# Fitting an antibody to a bacteroidotal adhesin head domain

This site asks a binder to cover nonpolar surface while satisfying the polar groups around it. On the auto-transporter adhesin head GIN domain-containing protein from Bacteroidota, a helical isoleucine and a loop tyrosine lie among exposed backbone, a glutamate and a lysine. All structures and binding changes here are computed by a model, not measured.

Target: MVVTTANIMLLASQGTNLVIDAETKSTAELINIAGAVGIAEGHLTIKNCGKKQFADLLSIKTVYPKNITFDFTEIKV

Starting antibody Fv: VH: EVQLVESGGGLVQPGGSLRLSCAASGYTNLNSHSHWVRQAPGKGLEWVARVYISSGSTSYNQKFKGRFTLSVDNSKNTAYLQMNSLRAEDTAVYYCARARTAWWGQGTLVTVSS VL: DIQMTQSPSSLSASVGDRVTITCRSSQSLDDIDKRNELHWYQQKPGKAPKLLIYTTNLLQSGVPSRFSGSGSGTDFTLTISSLQPEDFATYFCSQLNDYGQTFGQGTKVEIK

Folding the sequences together gives this model.
Amino acid sequence: MVVTTANIMLLASQGTNLVIDAETKSTAELINIAGAVGIAEGHLTIKNCGKKQFADLLSIKTVYPKNITFDFTEIKV
Amino acid sequence: EVQLVESGGGLVQPGGSLRLSCAASGYTNLNSHSHWVRQAPGKGLEWVARVYISSGSTSYNQKFKGRFTLSVDNSKNTAYLQMNSLRAEDTAVYYCARARTAWWGQGTLVTVSS
Amino acid sequence: DIQMTQSPSSLSASVGDRVTITCRSSQSLDDIDKRNELHWYQQKPGKAPKLLIYTTNLLQSGVPSRFSGSGSGTDFTLTISSLQPEDFATYFCSQLNDYGQTFGQGTKVEIK
Repeated sequence: MVVTTANIMLLASQGTNLVIDAETKSTAELINIAGAVGIAEGHLTIKNCGKKQFADLLSIKTVYPKNITFDFTEIKV
Repeated sequence: EVQLVESGGGLVQPGGSLRLSCAASGYTNLNSHSHWVRQAPGKGLEWVARVYISSGSTSYNQKFKGRFTLSVDNSKNTAYLQMNSLRAEDTAVYYCARARTAWWGQGTLVTVSS
Repeated sequence: DIQMTQSPSSLSASVGDRVTITCRSSQSLDDIDKRNELHWYQQKPGKAPKLLIYTTNLLQSGVPSRFSGSGSGTDFTLTISSLQPEDFATYFCSQLNDYGQTFGQGTKVEIK
């Protein structure tokens, strides 16, 4: 089943904690998801961040820093 | 959809008490804040207090210290505002809001008049 | 407490106009330790406030893209790029932090 960004943002608006694969979303999409999660006081964990530019990670972080976790623990090739 | 329903407003004499309720539905995250914000007729918005639903931890506008008390019932996803020693200047529509004040109820009118 | 002051208190405008409302805080909202969030709300008569913009410039779900926010420090702006009939309302800015929330006095946008 493919879950759209719009569906993810609907879940976020209900205060849902989310885990999102960074490789499946653009930076603009991740910023919007981070905002929607944060305003609803949920938590966003972003996995597979290694291919995003550092500046992009900073842009996502600054939305709601206390409500975001970047997961760098995965082994990447 | 997130819905907030206030209840408990009404007419009360000065010195009286009321308890307001705010029940949330469509929003199940108990690790979030519930707020009360009031608006006197023809006036702006004034933040009253907040409570973190899961812990019951509260923060109050100092203007109301000692008179207003928040509490929670986590099993009903409901916050309560107990208002004591009411004065005419407490007449307002009382709104509840949830999370970072992202969603608001429609308000409940409190009228304090002899 | 952080005081929020809006300008103007009211304005008259026509459909299609670009409208700008400013909000000034009594303290800089850039202090990382205090975590001050700047929000904008719309309120129509007899209705509850509705969140429009949060954290200075992010649009709440369902808010049209003609609304935008900007600013930093003590000076913040809400802009409506092309005013529509449904935009005649009172607008409030607000700061929210770990200690509470304060609101500007409001700006009433009326039809000319």

Numbering is sequential along each chain. Antibody residues are marked heavy-chain or light-chain; unmarked residues are the target's.

## Trial 1

The heavy-chain edits, both in CDR-H1, are G to L at position 26, which grazes Q14, and N to K at position 29, which hydrogen-bonds to the G15 and E41 backbone. Predicted binding is essentially unchanged, so the start remains the running best. The leucine makes no lasting contact, while the lysine lies along G15, E41 and G42 and bonds to N17, perhaps an even trade.

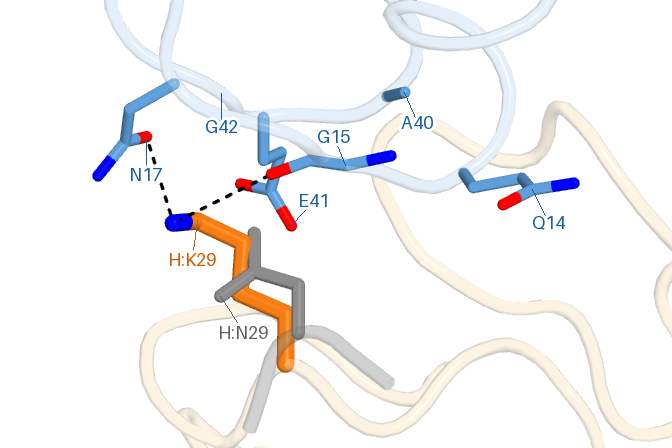
Heavy-chain N to K at position 29 near G15, N17 and E41, with old side chains gray, new ones orange and target residues blue. The close-ups each come from a single predicted structure, whose polar contacts are dashed; the description keeps to bonds found in a majority of the models.

## Trial 2

Heavy-chain L to K at position 30 joins I to L at position 53; neither original residue holds the target. The pair is computed to be neutral and is dropped. The replacements also stay clear, so these positions probably matter little to the interface.

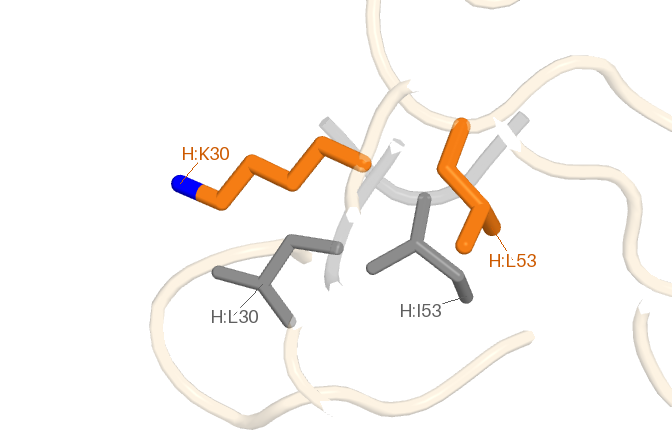
Heavy-chain L to K at position 30 and I to L at position 53, with no target residue close enough to draw.

## Trial 3

Heavy-chain Y to F at position 27 alters a ring that rests against Q14, G15 and A40 and bonds to the A40 backbone. Light-chain Q to I at position 60 replaces a residue brushing I39. A predicted gain makes this the running best. The phenylalanine keeps the packing, heavy-chain N29 switches its bond from G15 to A40, and the isoleucine makes no persistent contact. The hydroxyl seems dispensable, though the credit cannot be divided.

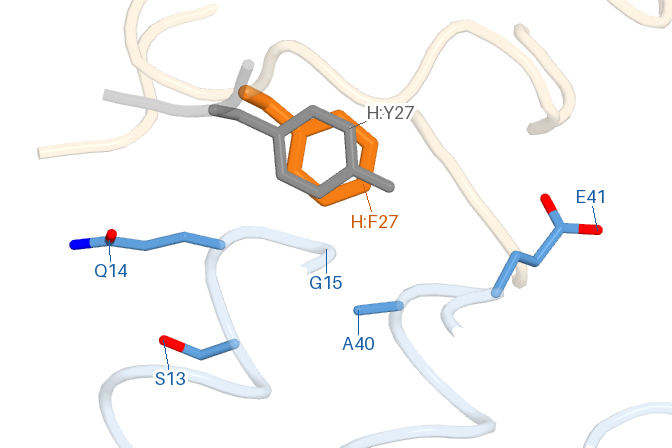
Heavy-chain Y to F at position 27 beside Q14, G15 and A40.

## Trial 4

The edits are heavy-chain A to L at position 102, in CDR-H3, and light-chain T to I at position 55, in CDR-L2. The alanine just reaches I39, and the threonine skims V63 and Y64. Together they are computed to be favorable, and both are carried forward. Leucine now meets I39 and A40, and isoleucine sits against Y64, plausibly burying nonpolar surface that was loosely covered.

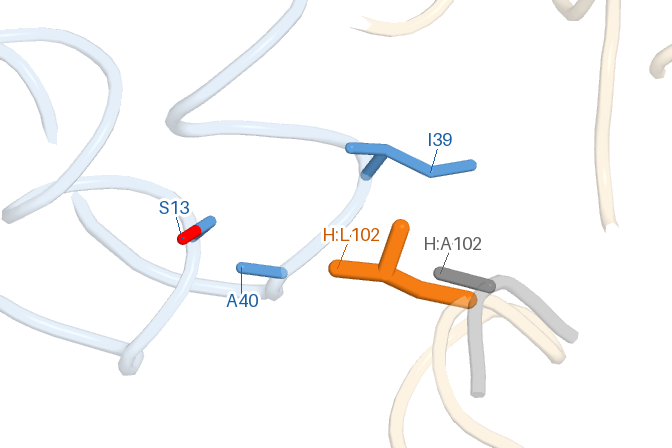
Heavy-chain A to L at position 102 near S13, I39 and A40.

## Trial 5

Heavy-chain F to V at position 27 replaces the ring over Q14, G15 and A40. Light-chain Y to K at position 54 replaces a framework residue that contacts G35, I39 and Y64 and bonds to the G35 and A36 backbone. The result is a large predicted loss, and both are discarded. Valine falls out of contact, while lysine gives up Y64 and the hydrogen bonds. Either missing ring could be responsible.

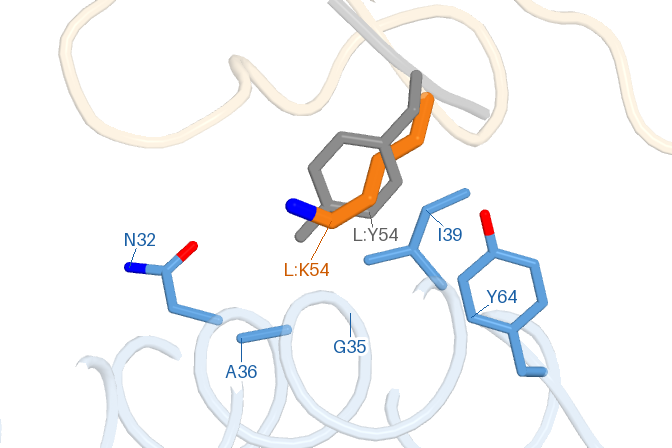
Light-chain Y to K at position 54 beside G35, A36, I39 and Y64.

## Trial 6

Heavy-chain N to L at position 31 accompanies H to S at position 33. The asparagine grazes E41; the histidine presses against it and bonds through both backbone and side chain. This is computed to be strongly unfavorable and is set aside. Serine keeps the bonds without the packing, leucine makes no contact, and heavy-chain F27 leaves Q14 and G15. Hydrogen bonds alone may not keep this loop seated.

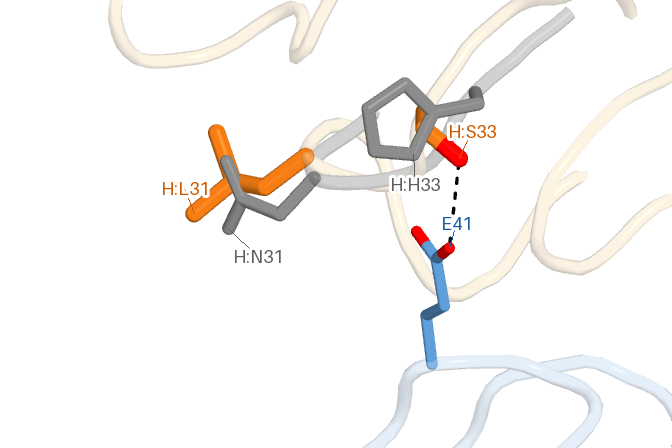
Heavy-chain H to S at position 33 and N to L at position 31 near E41.

## Trial 7

Heavy-chain F to I at position 27, over Q14, G15 and A40, comes with light-chain Y to F at position 54, whose tyrosine bonds to the G35 and A36 backbone. A predicted loss leaves the running best in place. The new phenylalanine retains G35, I39 and Y64 without the bonds, whereas isoleucine loses its hold entirely, making it the likelier cause.

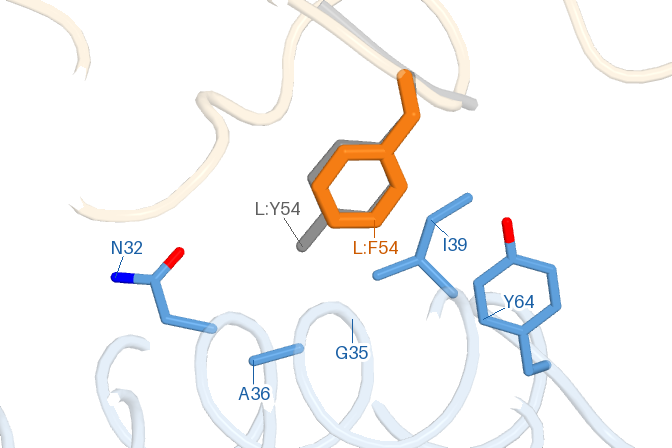
Light-chain Y to F at position 54 among G35, A36, I39 and Y64.

## Trial 8

The heavy-chain edits are F to L at position 27, again at the Q14 patch, and A to N at position 99, which nestles against A40 and E41. The predicted loss is large, and neither stays. Leucine only brushes Q14. Asparagine bonds to the A40 backbone but loses E41, and neighboring heavy-chain R100 loses its backbone bond to I39, which suggests crowding.

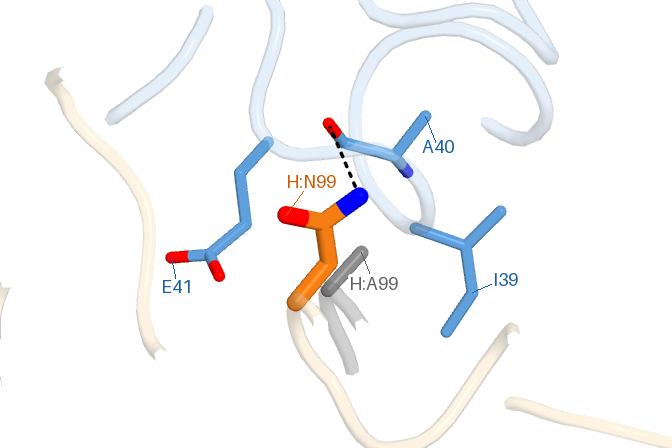
Heavy-chain A to N at position 99 beside I39, A40 and E41.

## Trial 9

Heavy-chain F to I at position 27 is paired with N to A at position 29. Both originals touch G15, and the asparagine also bonds to the E41 backbone. The combination is computed to be highly unfavorable and is rejected. Neither replacement keeps a contact, so CDR-H1 apparently loses much of its grip.

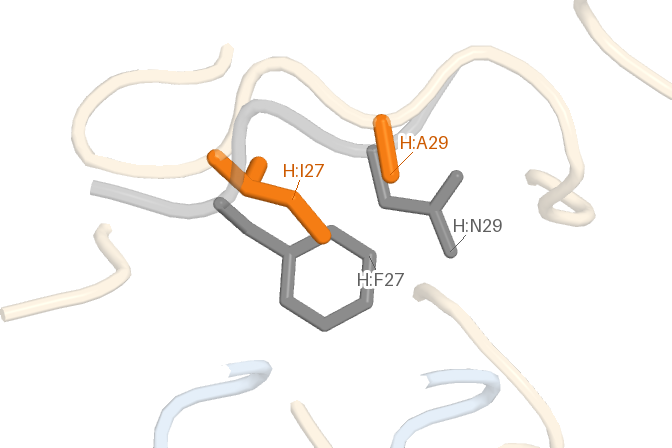
Heavy-chain F to I at position 27 and N to A at position 29, with the old binder laid onto the new pose and no target residue close enough to draw.

## Trial 10

In CDR-L1, the light-chain edits are K to D at position 34, which has no regular target contact, and E to D at position 37, which touches and hydrogen-bonds to Y64. They bring a predicted gain and enter the running best. The shorter acid only grazes Y64, position 34 stays clear, and light-chain I55 adds V63. These contacts hardly explain the gain; a more negative loop might suit K66.

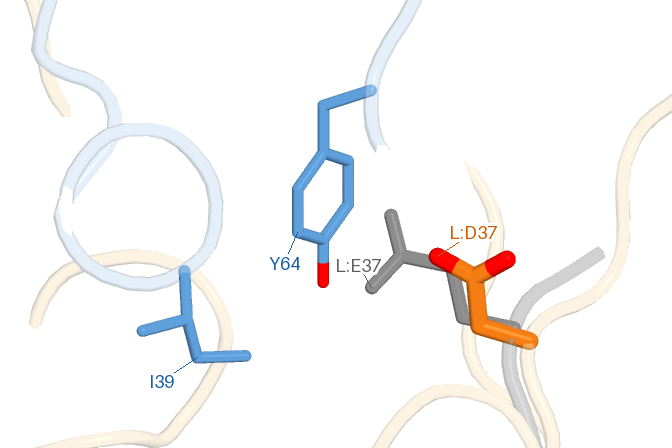
Light-chain E to D at position 37 near I39 and Y64.

## Trial 11

Heavy-chain F to Y at position 27 returns a hydroxyl to the ring over Q14, G15 and A40. Light-chain I to M at position 55 changes the residue against V63 and Y64. The pair is computed to be unfavorable and is dropped. Methionine keeps both partners. Tyrosine swaps packing against A40 for a backbone bond, and heavy-chain V2, N29 and W103 shed contacts, hinting that the hydroxyl shifts the fit.

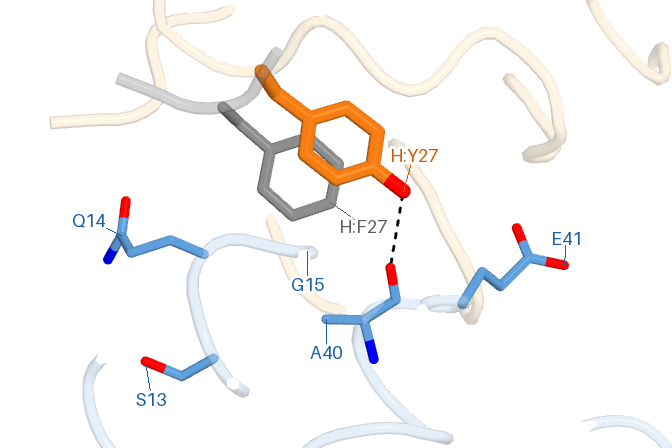
Heavy-chain F to Y at position 27 near Q14, G15 and A40.

## Trial 12

The heavy-chain edits are N to K at position 31, which skims E41, and S to E at position 32, which rests against it. A large predicted loss follows, so the running best stands. Lysine forms no salt bridge, and heavy-chain F27 slips off Q14 and G15. The new glutamate lies against E41, where like charges probably repel.

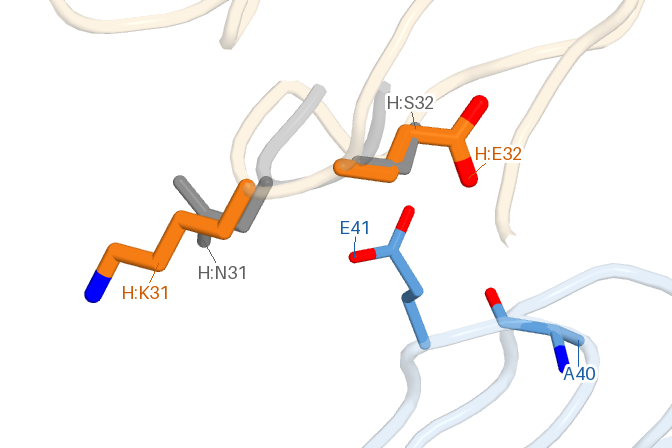
Heavy-chain S to E at position 32 and N to K at position 31 near A40 and E41.

## Trial 13

Heavy-chain G to N at position 26, at the edge of Q14, joins light-chain Y to F at position 54, the partner of the G35 and A36 backbone. Predicted binding holds about level, and neither is kept. Asparagine still grazes Q14, and the ring keeps its packing without the bonds. That hydroxyl therefore looks expendable, pointing to heavy-chain position 27 for the loss in trial 7.

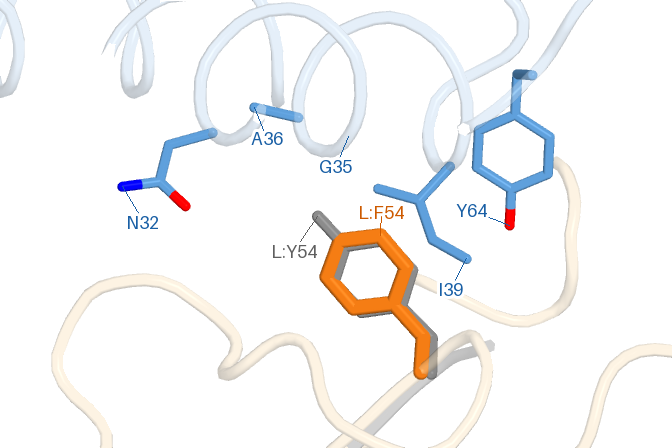
Light-chain Y to F at position 54 beside G35, A36, I39 and Y64.

## Trial 14

Heavy-chain G to A at position 26 comes with N to W at position 29. The glycine brushes Q14; the asparagine touches G15 and bonds to the E41 backbone. The outcome is a predicted loss, and both are abandoned. Alanine makes no contact, and tryptophan keeps the bond but loses G15. Its bulk may be what moves heavy-chain F27 off Q14 and G15.

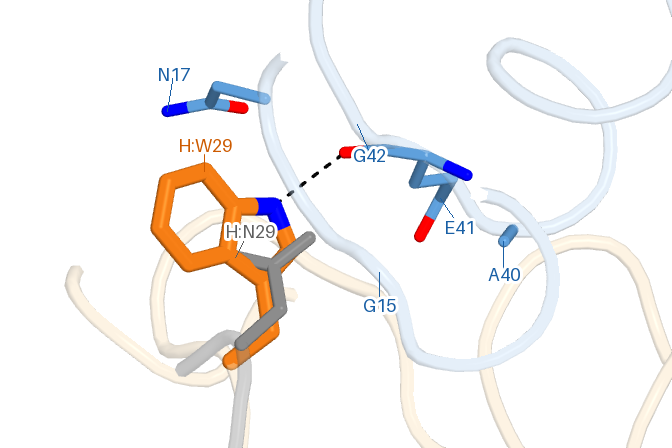
Heavy-chain N to W at position 29 near G15, N17 and E41.

## Trial 15

Heavy-chain F to Y at position 27, over Q14, G15 and A40, accompanies light-chain R to N at position 35, which now bonds to the T62 and V63 backbone. This is computed to be unfavorable and is not retained. Tyrosine bonds to A40 but packs only against G15, while asparagine, probably too short for the arginine's bonds, merely brushes P65. Either could contribute.

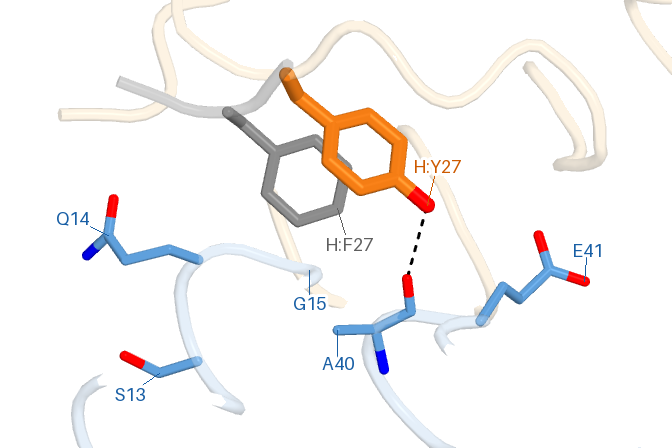
Heavy-chain F to Y at position 27 beside Q14, G15 and A40.

## What the target wants

The best design comes from trial 10, a large predicted gain over the start, with a confidently modelled interface. It carries heavy-chain F27 and L102 and light-chain D34, D37, I55 and I60.

Final design: VH: EVQLVESGGGLVQPGGSLRLSCAASGFTNLNSHSHWVRQAPGKGLEWVARVYISSGSTSYNQKFKGRFTLSVDNSKNTAYLQMNSLRAEDTAVYYCARARTLWWGQGTLVTVSS VL: DIQMTQSPSSLSASVGDRVTITCRSSQSLDDIDDRNDLHWYQQKPGKAPKLLIYITNLLISGVPSRFSGSGSGTDFTLTISSLQPEDFATYFCSQLNDYGQTFGQGTKVEIK

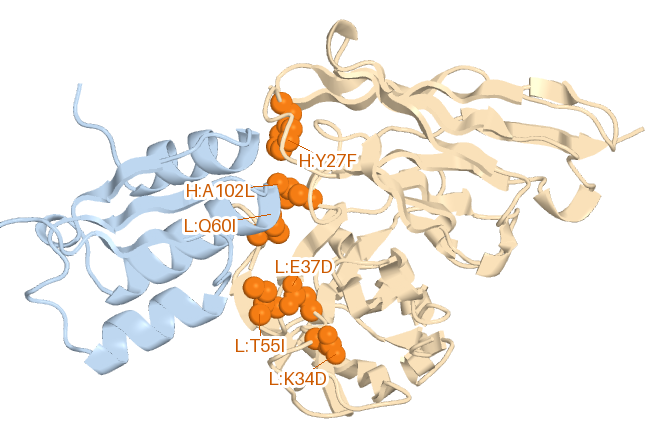
The final complex, with the target pale blue, the binder pale orange and side chains that differ from the start as orange spheres.

Although every edit was tested in a pair, the predictions favor an aromatic ring at heavy-chain position 27, preferably phenylalanine, over Q14, G15 and A40. Around I39, V63 and Y64 they favor nonpolar cover from heavy-chain L102, light-chain I55 and a ring at light-chain position 54. Around E41 they favor keeping heavy-chain H33, small residues at heavy-chain positions 32 and 99, and asparagine or lysine at heavy-chain position 29.

Light-chain R35 supplies backbone bonds, and the aspartates near it are favored for uncertain reasons. Heavy-chain R100 and W103 and light-chain L51 and D98, which pairs with K66, also carry the modelled interface but are never varied.

The predictions argue against aliphatic residues at heavy-chain position 27, an acid beside E41, tryptophan at heavy-chain position 29, and trading close packing for a hydrogen bond at A40.